The target was an extradiol dioxygenase from Betaproteobacteria.

Target sequence: MKLNHLSLPTAHPAELADFFVSYFDFVITRQKSDCSMIALTYDGFDLVIQASGAGGGSYPKDFHFGFILGDMEQVQAAHARLKLLEINKVGQIVHGGRGAQFFVTGPDGINIEIACHI

Starting nanobody binder, numbered sequentially like the target: QVQLVESGGGLVRPGGSLRLSCAASGSTFSSYSMGWYRQAPGKQRELVARIYDDGSTRYADSVKGRFTISRDNAKNAVYLQMNSLKPEDTAVYYCNARDLSRPKEQYWGQGTQVTVSS

Co-folded model of the target and the binder:
Amino acid sequence: MKLNHLSLPTAHPAELADFFVSYFDFVITRQKSDCSMIALTYDGFDLVIQASGAGGGSYPKDFHFGFILGDMEQVQAAHARLKLLEINKVGQIVHGGRGAQFFVTGPDGINIEIACHI
Amino acid sequence: QVQLVESGGGLVRPGGSLRLSCAASGSTFSSYSMGWYRQAPGKQRELVARIYDDGSTRYADSVKGRFTISRDNAKNAVYLQMNSLKPEDTAVYYCNARDLSRPKEQYWGQGTQVTVSS
Repeated sequence: MKLNHLSLPTAHPAELADFFVSYFDFVITRQKSDCSMIALTYDGFDLVIQASGAGGGSYPKDFHFGFILGDMEQVQAAHARLKLLEINKVGQIVHGGRGAQFFVTGPDGINIEIACHI
Repeated sequence: QVQLVESGGGLVRPGGSLRLSCAASGSTFSSYSMGWYRQAPGKQRELVARIYDDGSTRYADSVKGRFTISRDNAKNAVYLQMNSLKPEDTAVYYCNARDLSRPKEQYWGQGTQVTVSS
């Protein structure tokens, strides 16, 4: 049994989907014409974006998910590539005991971690 | 297939206002994400504002509070209201149409010049 999908609620489905398409190479596989649901995939991982009701809010500050890359050189390459895209919220690479990471902050305050572990 | 024609550019003094228009031809305008980009001489083309088919908007930090994107699906038009213009806003402004399900298939206008100068 593999963990291979996640559902994300948002008040702004199109904007959040654009974030994953544009920065992380997700591909839209299905969407409802009323924009209530957009399904995306990347490398066998399925992401479902669902419209939330009028009370939709930001993601919690510490909520995140992301990618564990093979080494520091891959983290540095991803960081350089994402900085070249028109994005204002690519964090600095932080080094620690387990390796290195940085975060990309998207719509509704969603945080995506790019990391490597020692 | 979508054809895009921009208008409304010109010369304006700092602190002035301009309204750009983009007329689109094509049968599926309401399903596109529409955007304004700009390119100053010697610089990369950058996003200014985008409006999605669900009505949500995104702005570059440099224009937030000064620029407003809007769309009129009945007229197949997208607009950029630019207030409090600065010399740094001098660029060719391009209209863009993008279907997020086919992100490599984008349509661009030929551009309209905006010059902000004393």

Every structure and outcome below was computed, with nothing measured in a lab.

## Variant 1: Y52F/D53I

In the binder's CDR2, Tyr52 lay against the target's Ala14, Glu15 and Asp18, hydrogen bonding to the last, while Asp53 grazed Ala14 and Cys35. The variant was predicted to engage the target more strongly than the starting design and became the reference.

Phe52 kept the packing without the hydrogen bond, and Ile53 settled on target Cys35, plausibly a better home for a nonpolar side chain. The pose shifted, trading several contacts for new ones: binder Ser33, Leu47 and Arg58 now met target Asp18, Ile87 and Glu15, respectively.

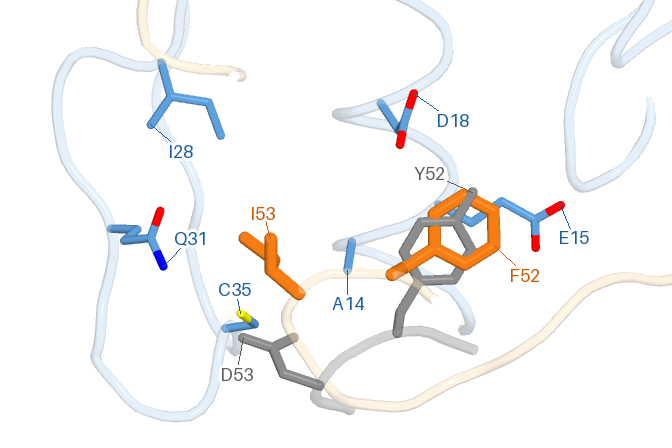
Y52F/D53I near Ala14, Glu15, Asp18 and Cys35, with old side chains gray, new ones orange and target residues blue. Only one of the repeated predictions is pictured each time, with dashes for its possible hydrogen bonds; only those that persist from model to model count as bonds in the text.

## Variant 2: R98Y/L100V

In CDR3, Arg98 formed a salt bridge with target Asp18 and a hydrogen bond with Ser22. Binder Leu100 touched target Asp18, Val21 and Ile28, pairing backbones with Ile28. Predicted binding was far looser, so the reference stayed.

No reliable pose emerged. Losing a charge pair while shortening a central side chain may have been too much.

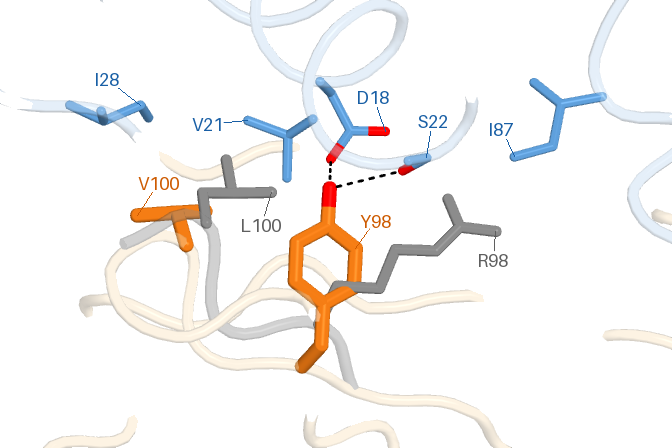
R98Y/L100V near target Asp18, Val21, Ser22 and Ile28.

## Variant 3: T28N/L100Y

Binder Thr28, in CDR1, had no stable contact, while Leu100 covered target Asp18, Val21 and Ile28. With these mutations, predicted affinity fell, and both were dropped.

Asn28 stayed clear of the target. Tyr100 hydrogen bonded to the backbone of target Ala14 but lost Val21 and the Ile28 backbone pairing, and binder Leu47 left target Ile87. The ring seemed to fit awkwardly in this setting.

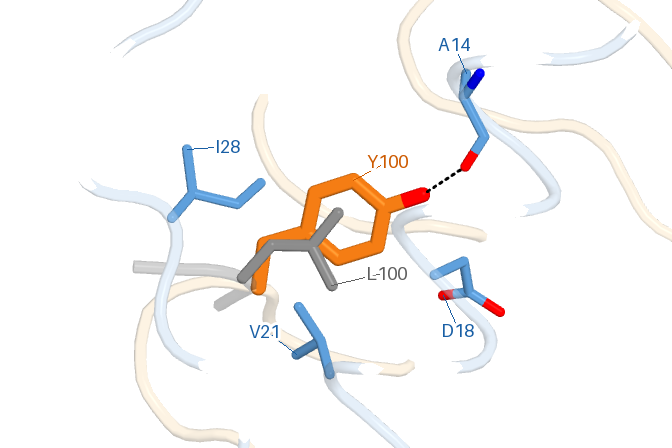
L100Y near target Ala14, Asp18, Val21 and Ile28.

## Variant 4: R98I/L100Y

The same tyrosine substitution was combined with replacing Arg98, the binder's link to target Asp18 and Ser22. Computationally, the variant bound less well than the reference and was set aside.

Ile98 only packed against target Ser22. In a shifted pose, Tyr100 hydrogen bonded to target Ala14 and Asp18, which apparently did not make up for losing the salt bridge and, again, the Val21 contact, Ile28 backbone pairing and Ile87 packing.

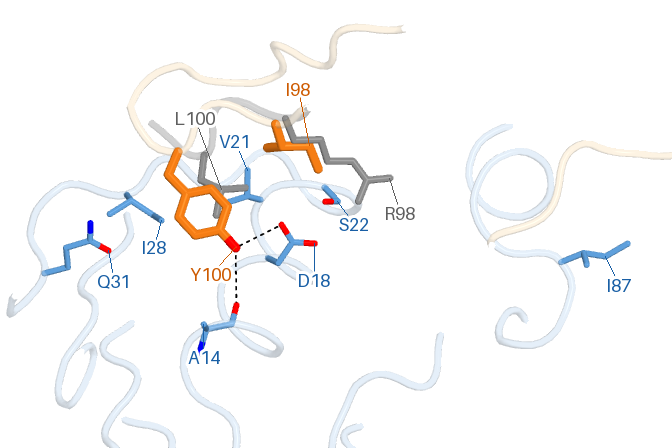
R98I/L100Y near target Ala14, Asp18, Ser22 and Ile28.

## Variant 5: S33G/L100Y/S101V

Binder Ser33, in CDR1, hydrogen bonded to target Asp18, and Ser101, next to Leu100, brushed target Val27 and Ile28. Modelled binding improved, and all three mutations were carried forward.

This time Tyr100 hydrogen bonded to target Asp18 while keeping all of leucine's contacts, including the Ile28 backbone pairing. Gly33 and Val101 made little contact, and binder Arg98 traded its salt bridge for packing on target Val21. Glycine may have made room for the ring, though no variant tested that alone.

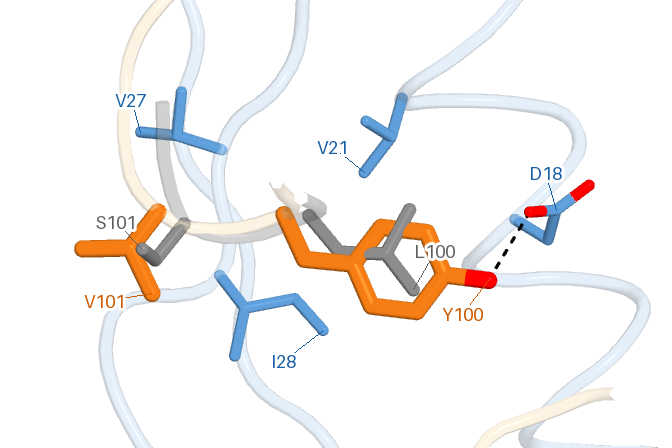
L100Y/S101V near target Asp18, Val21, Val27 and Ile28.

## Variant 6: R58F/Y100F

Binder Arg58, in CDR2, paired with target Glu15 but also sat near the like-charged Lys89. Binder Tyr100 hydrogen bonded to target Asp18. The predicted effect was strongly unfavorable, and neither mutation was kept.

The binder had no dependable placement. Phenylalanine can neither pair with a carboxylate nor donate a side-chain hydrogen bond, so two polar anchors were probably lost together.

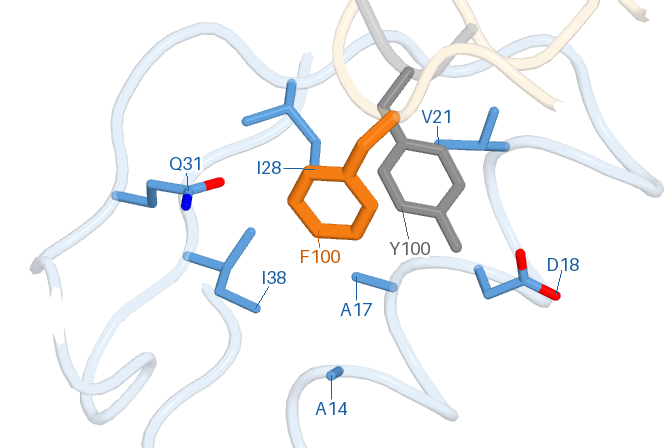
Y100F laid onto the earlier design's pose, near target Asp18, Val21 and Ile28.

## Variant 7: R98M/P103G

In CDR3, Arg98 now rested on target Val21 and Ser22, and Pro103 on Val27. The variant was predicted to engage the target about as strongly as the reference, which was retained.

Met98 reproduced the packing, Gly103 largely let go of target Val27, and binder Arg50 gained packing on target Asp18. With Arg98 making no salt bridge in this reference, another long, flexible chain could apparently stand in.

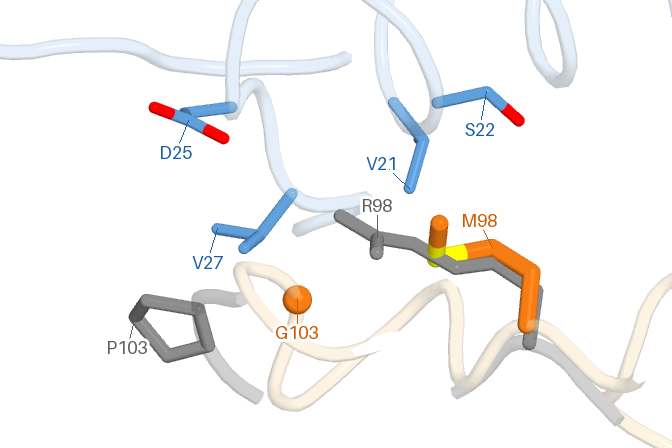
R98M/P103G near target Val21, Ser22 and Val27.

## Variant 8: P103R/K104Y

Further along CDR3, Pro103 lay against target Val27 and Lys104 against Asp25. The variant was modelled as binding much more loosely and was discarded.

Both new side chains only skimmed the target. Since glycine had been tolerated at position 103, the cost may have come from arginine's bulk or from removing the lysine beside an acidic residue.

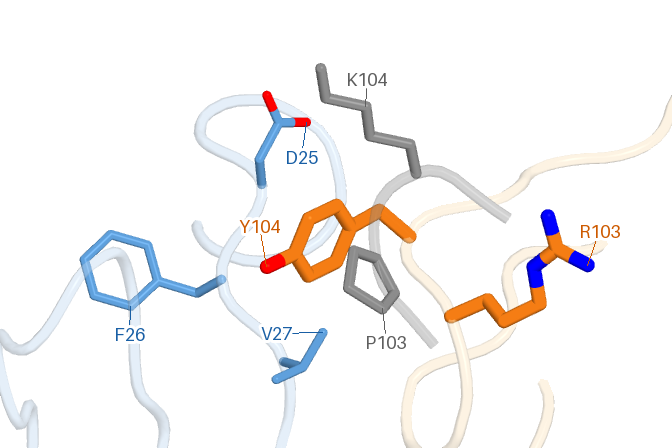
P103R/K104Y near target Asp25, Phe26 and Val27.

## Variant 9: Y100L/V101S

These mutations restored two starting residues. Binder Tyr100 had held target Asp18, Val21 and Ile28, while Val101 grazed Val27 and Ile28. Predicted affinity dropped sharply, leaving the reference unchanged.

Leu100 still touched target Asp18 and Ile28, but Val21 and both hydrogen bonds were lost, and Ser101 added little. With binder Gly33 still present, leucine may have left the site underfilled.

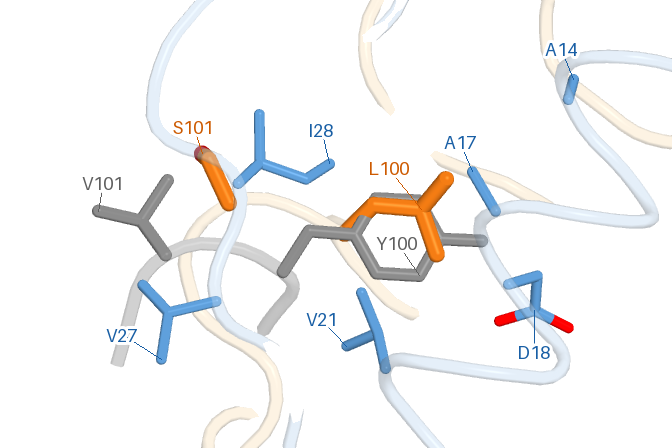
Y100L/V101S near target Asp18, Val21, Val27 and Ile28.

## Variant 10: R98H/K104I

Binder Arg98 packed against target Val21 and Ser22, and Lys104 against Asp25. In the prediction, this variant compared very poorly with the reference and went no further.

His98 kept the packing and even hydrogen bonded to target Ser22, whereas Ile104 lost Asp25. That cast suspicion on removing the lysine, though the mutations were not separated.

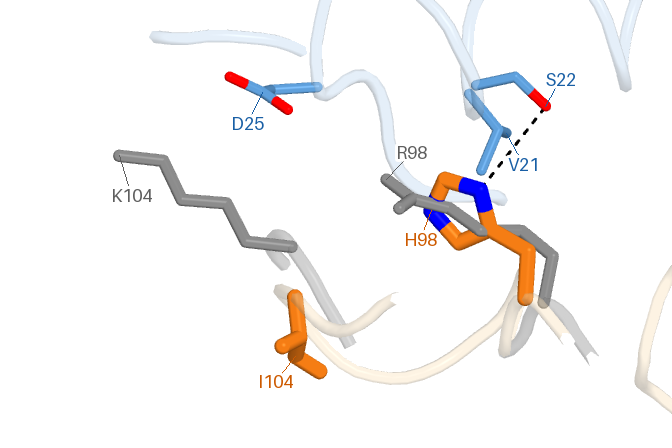
R98H/K104I near target Val21, Ser22 and Asp25.

## Variant 11: R50L/V101Q

Binder Arg50, in CDR2, formed a salt bridge with target Asp18, while Val101 hardly reached Val27 and Ile28. Computed binding improved, making this the new reference.

Leu50 packed against target Ile87, and Gln101 hydrogen bonded to the backbone of target Ile28. Binder Arg98 left target Val21 and regained its Asp18 salt bridge, and binder Pro103 picked up target Asp25. The aspartate thus kept a charged partner while two useful-looking contacts were added.

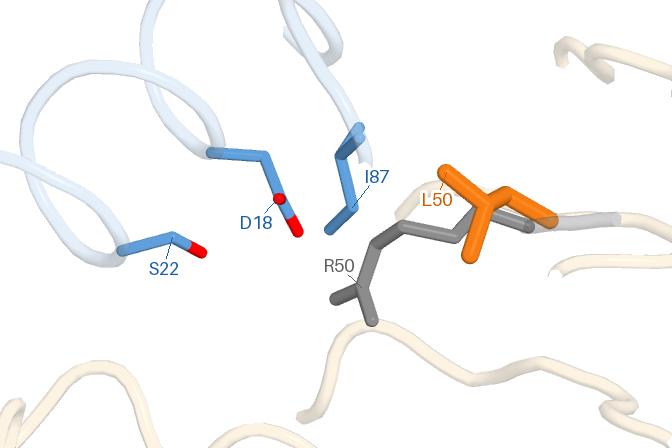
R50L near target Asp18, Ser22 and Ile87.

## Variant 12: D54N/S56R

In CDR2, Asp54 sat against target Ala14 and Cys35, and Ser56 just reached Ala14. The mutations were predicted to be highly unfavorable for binding and were rejected.

No trustworthy pose was found, so contacts could not explain the result. Added bulk or the more positive charge might have been responsible.

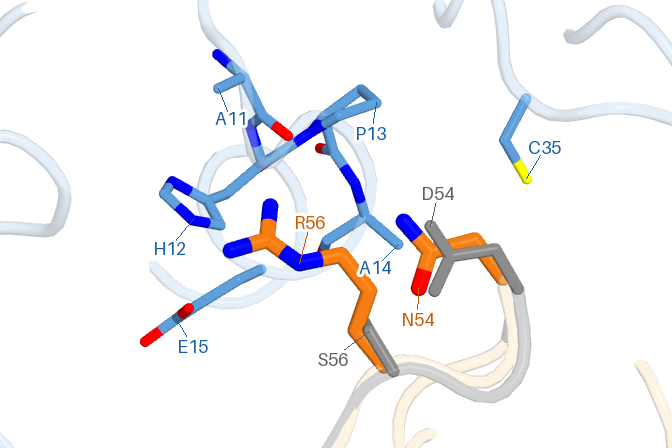
D54N/S56R laid onto the earlier design's pose, near target His12, Ala14 and Cys35.

## Variant 13: Y100F/Q101S

Binder Tyr100 hydrogen bonded to target Asp18, and Gln101 to the backbone of Ile28. The variant was expected to engage the target far less strongly, so the reference stood.

Phe100 preserved the packing and backbone pairing but lacked the hydroxyl, and Ser101 made no lasting contact. With so much else intact, one or both missing hydrogen bonds probably mattered.

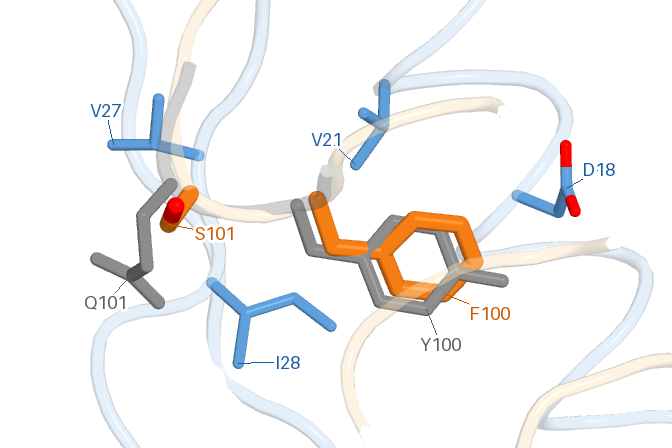
Y100F/Q101S near target Asp18, Val21 and Ile28.

## Variant 14: R98Q/K104V/Q106N

In CDR3, Arg98 paired with target Asp18, Lys104 lay on Asp25, and Gln106 grazed Leu85. Modelled binding was much looser, and none of the mutations was kept.

The binder adopted a different pose, with Gln98 on target Val94 and Val104 on target His64 and Phe103. Removing two positive charges probably undermined its hold on the original, acidic site.

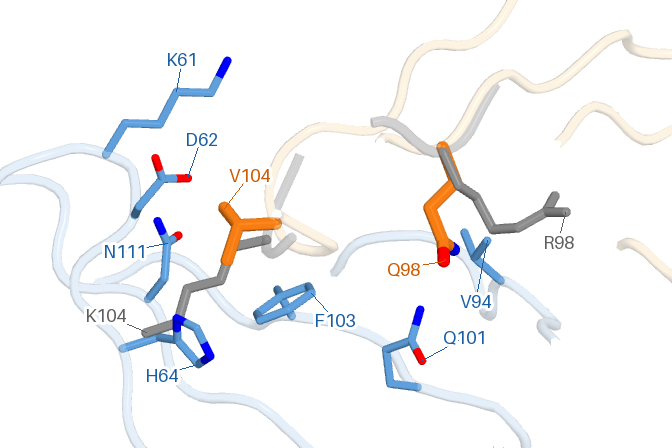
R98Q/K104V with the old binder laid onto the new pose, near target His64, Val94 and Phe103.

## Variant 15: G33K/Q106T

Binder Gly33 made only faint contact with target Asp18, as did Gln106 with Leu85. With these mutations, computed affinity fell steeply, and the reference remained.

Lys33 formed a salt bridge with target Asp18, but binder Arg98 lost its own, and Tyr100 lost the backbone pairing with target Ile28. Thr106 had no stable contact. Lysine likely crowded an occupied site, and new framework packing on target Glu86 did not compensate.

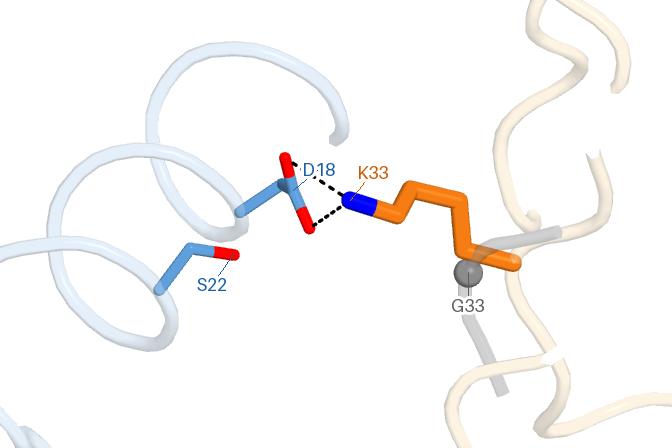
G33K near target Asp18 and Ser22.

## Variant 16: R58F/R98K/K104R

Binder Arg58 paired with target Glu15, packed against Ile87 and hydrogen bonded to its backbone. Binder Arg98 and Lys104 met target Asp18 and Asp25, respectively. Computationally, the variant bound far less well and was abandoned.

There was no convincing pose. Two mutations conserved charge, making R58F, shared with variant 6, the likeliest though unproven cause.

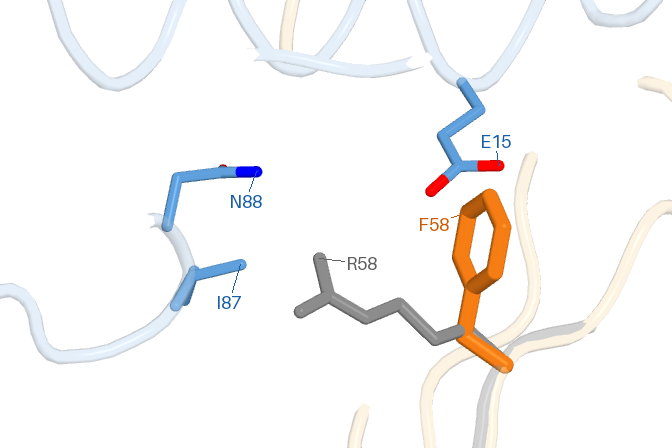
R58F laid onto the earlier design's pose, near target Glu15, Ile87 and Asn88.

## Variant 17: I53F/R58H/P103S

Binder Ile53 touched target Cys35, Arg58 held Glu15 and Ile87, and Pro103 covered Val21, Asp25 and Val27. Predicted binding was impaired, so the reference was kept.

Phe53 spread across target Ala14, Ile28, Gln31, Cys35 and Ile38, and Ser103 hydrogen bonded to the backbone of target Asp25 while losing both valines. His58 scarcely reached arginine's partners, a loss that may have outweighed the broader packing.

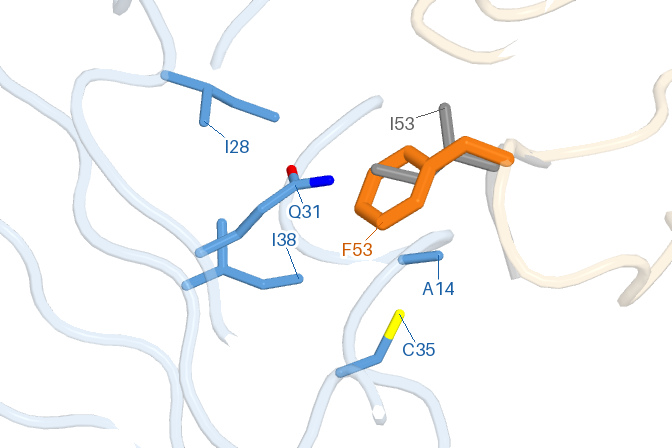
I53F near target Ala14, Ile28, Gln31, Cys35 and Ile38.

## Variant 18: Y59H/Q106F

Binder Tyr59, in CDR2, had no consistent contact, and Gln106 only brushed target Leu85. The predicted effect was favorable, and both mutations were adopted.

Phe106 packed against target Ser22, Tyr23 and Leu85, a largely nonpolar patch suited to a ring, while His59 merely grazed Ile87. Binder Tyr37 gained packing and a hydrogen bond at target Leu85, and binder Lys104 traded Asp25 packing for backbone pairing with target Val21. Phenylalanine seemed the likelier contributor, though it was not tested alone.

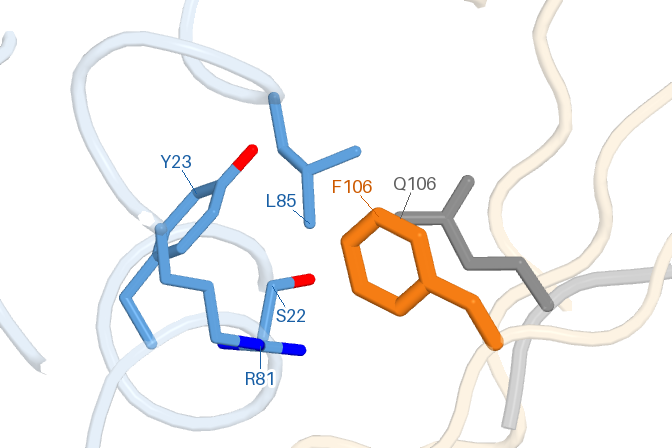
Q106F near target Ser22, Tyr23, Arg81 and Leu85.

## The final design

Variant 18 was the best overall, carrying S33G/R50L/Y52F/D53I/Y59H/L100Y/S101Q/Q106F. It had a confidently modelled interface and was predicted to bind far better than the start.

Final sequence: QVQLVESGGGLVRPGGSLRLSCAASGSTFSSYGMGWYRQAPGKQRELVALIFIDGSTRHADSVKGRFTISRDNAKNAVYLQMNSLKPEDTAVYYCNARDYQRPKEFYWGQGTQVTVSS

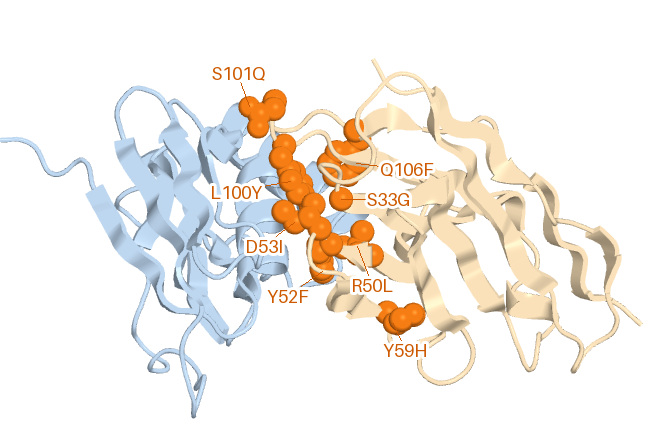
The final complex, with the target pale blue, the binder pale orange and side chains that differ from the start as orange spheres.

## What this target wants

The predictions favored complementary charges for the target's acidic residues: in the final model, binder Arg58, Arg98 and Lys104 paired with target Glu15, Asp18 and Asp25, respectively. They also favored binder Tyr100, with a small residue at 33, bonding to target Asp18 while covering Val21 and pairing backbones with Ile28. Binder Gln101 added another hydrogen bond to that backbone.

Around this core, they favored nonpolar packing: binder Phe52 on the target's Ala14 to Asp18 helix, Ile53 on Cys35, Leu47 and probably Leu50 at Ile87, and Phe106 on Tyr23 and Leu85.

They disfavored variants that replaced binder Arg58 or Lys104, removed the Tyr100 hydroxyl, put lysine at 33 or combined D54N with S56R. Replacing Arg98 was tolerated only with methionine, when it had no salt bridge to lose. All these mutations came with others, so they are leads rather than isolated effects, but new contacts generally failed to pay when they came at the cost of established anchors.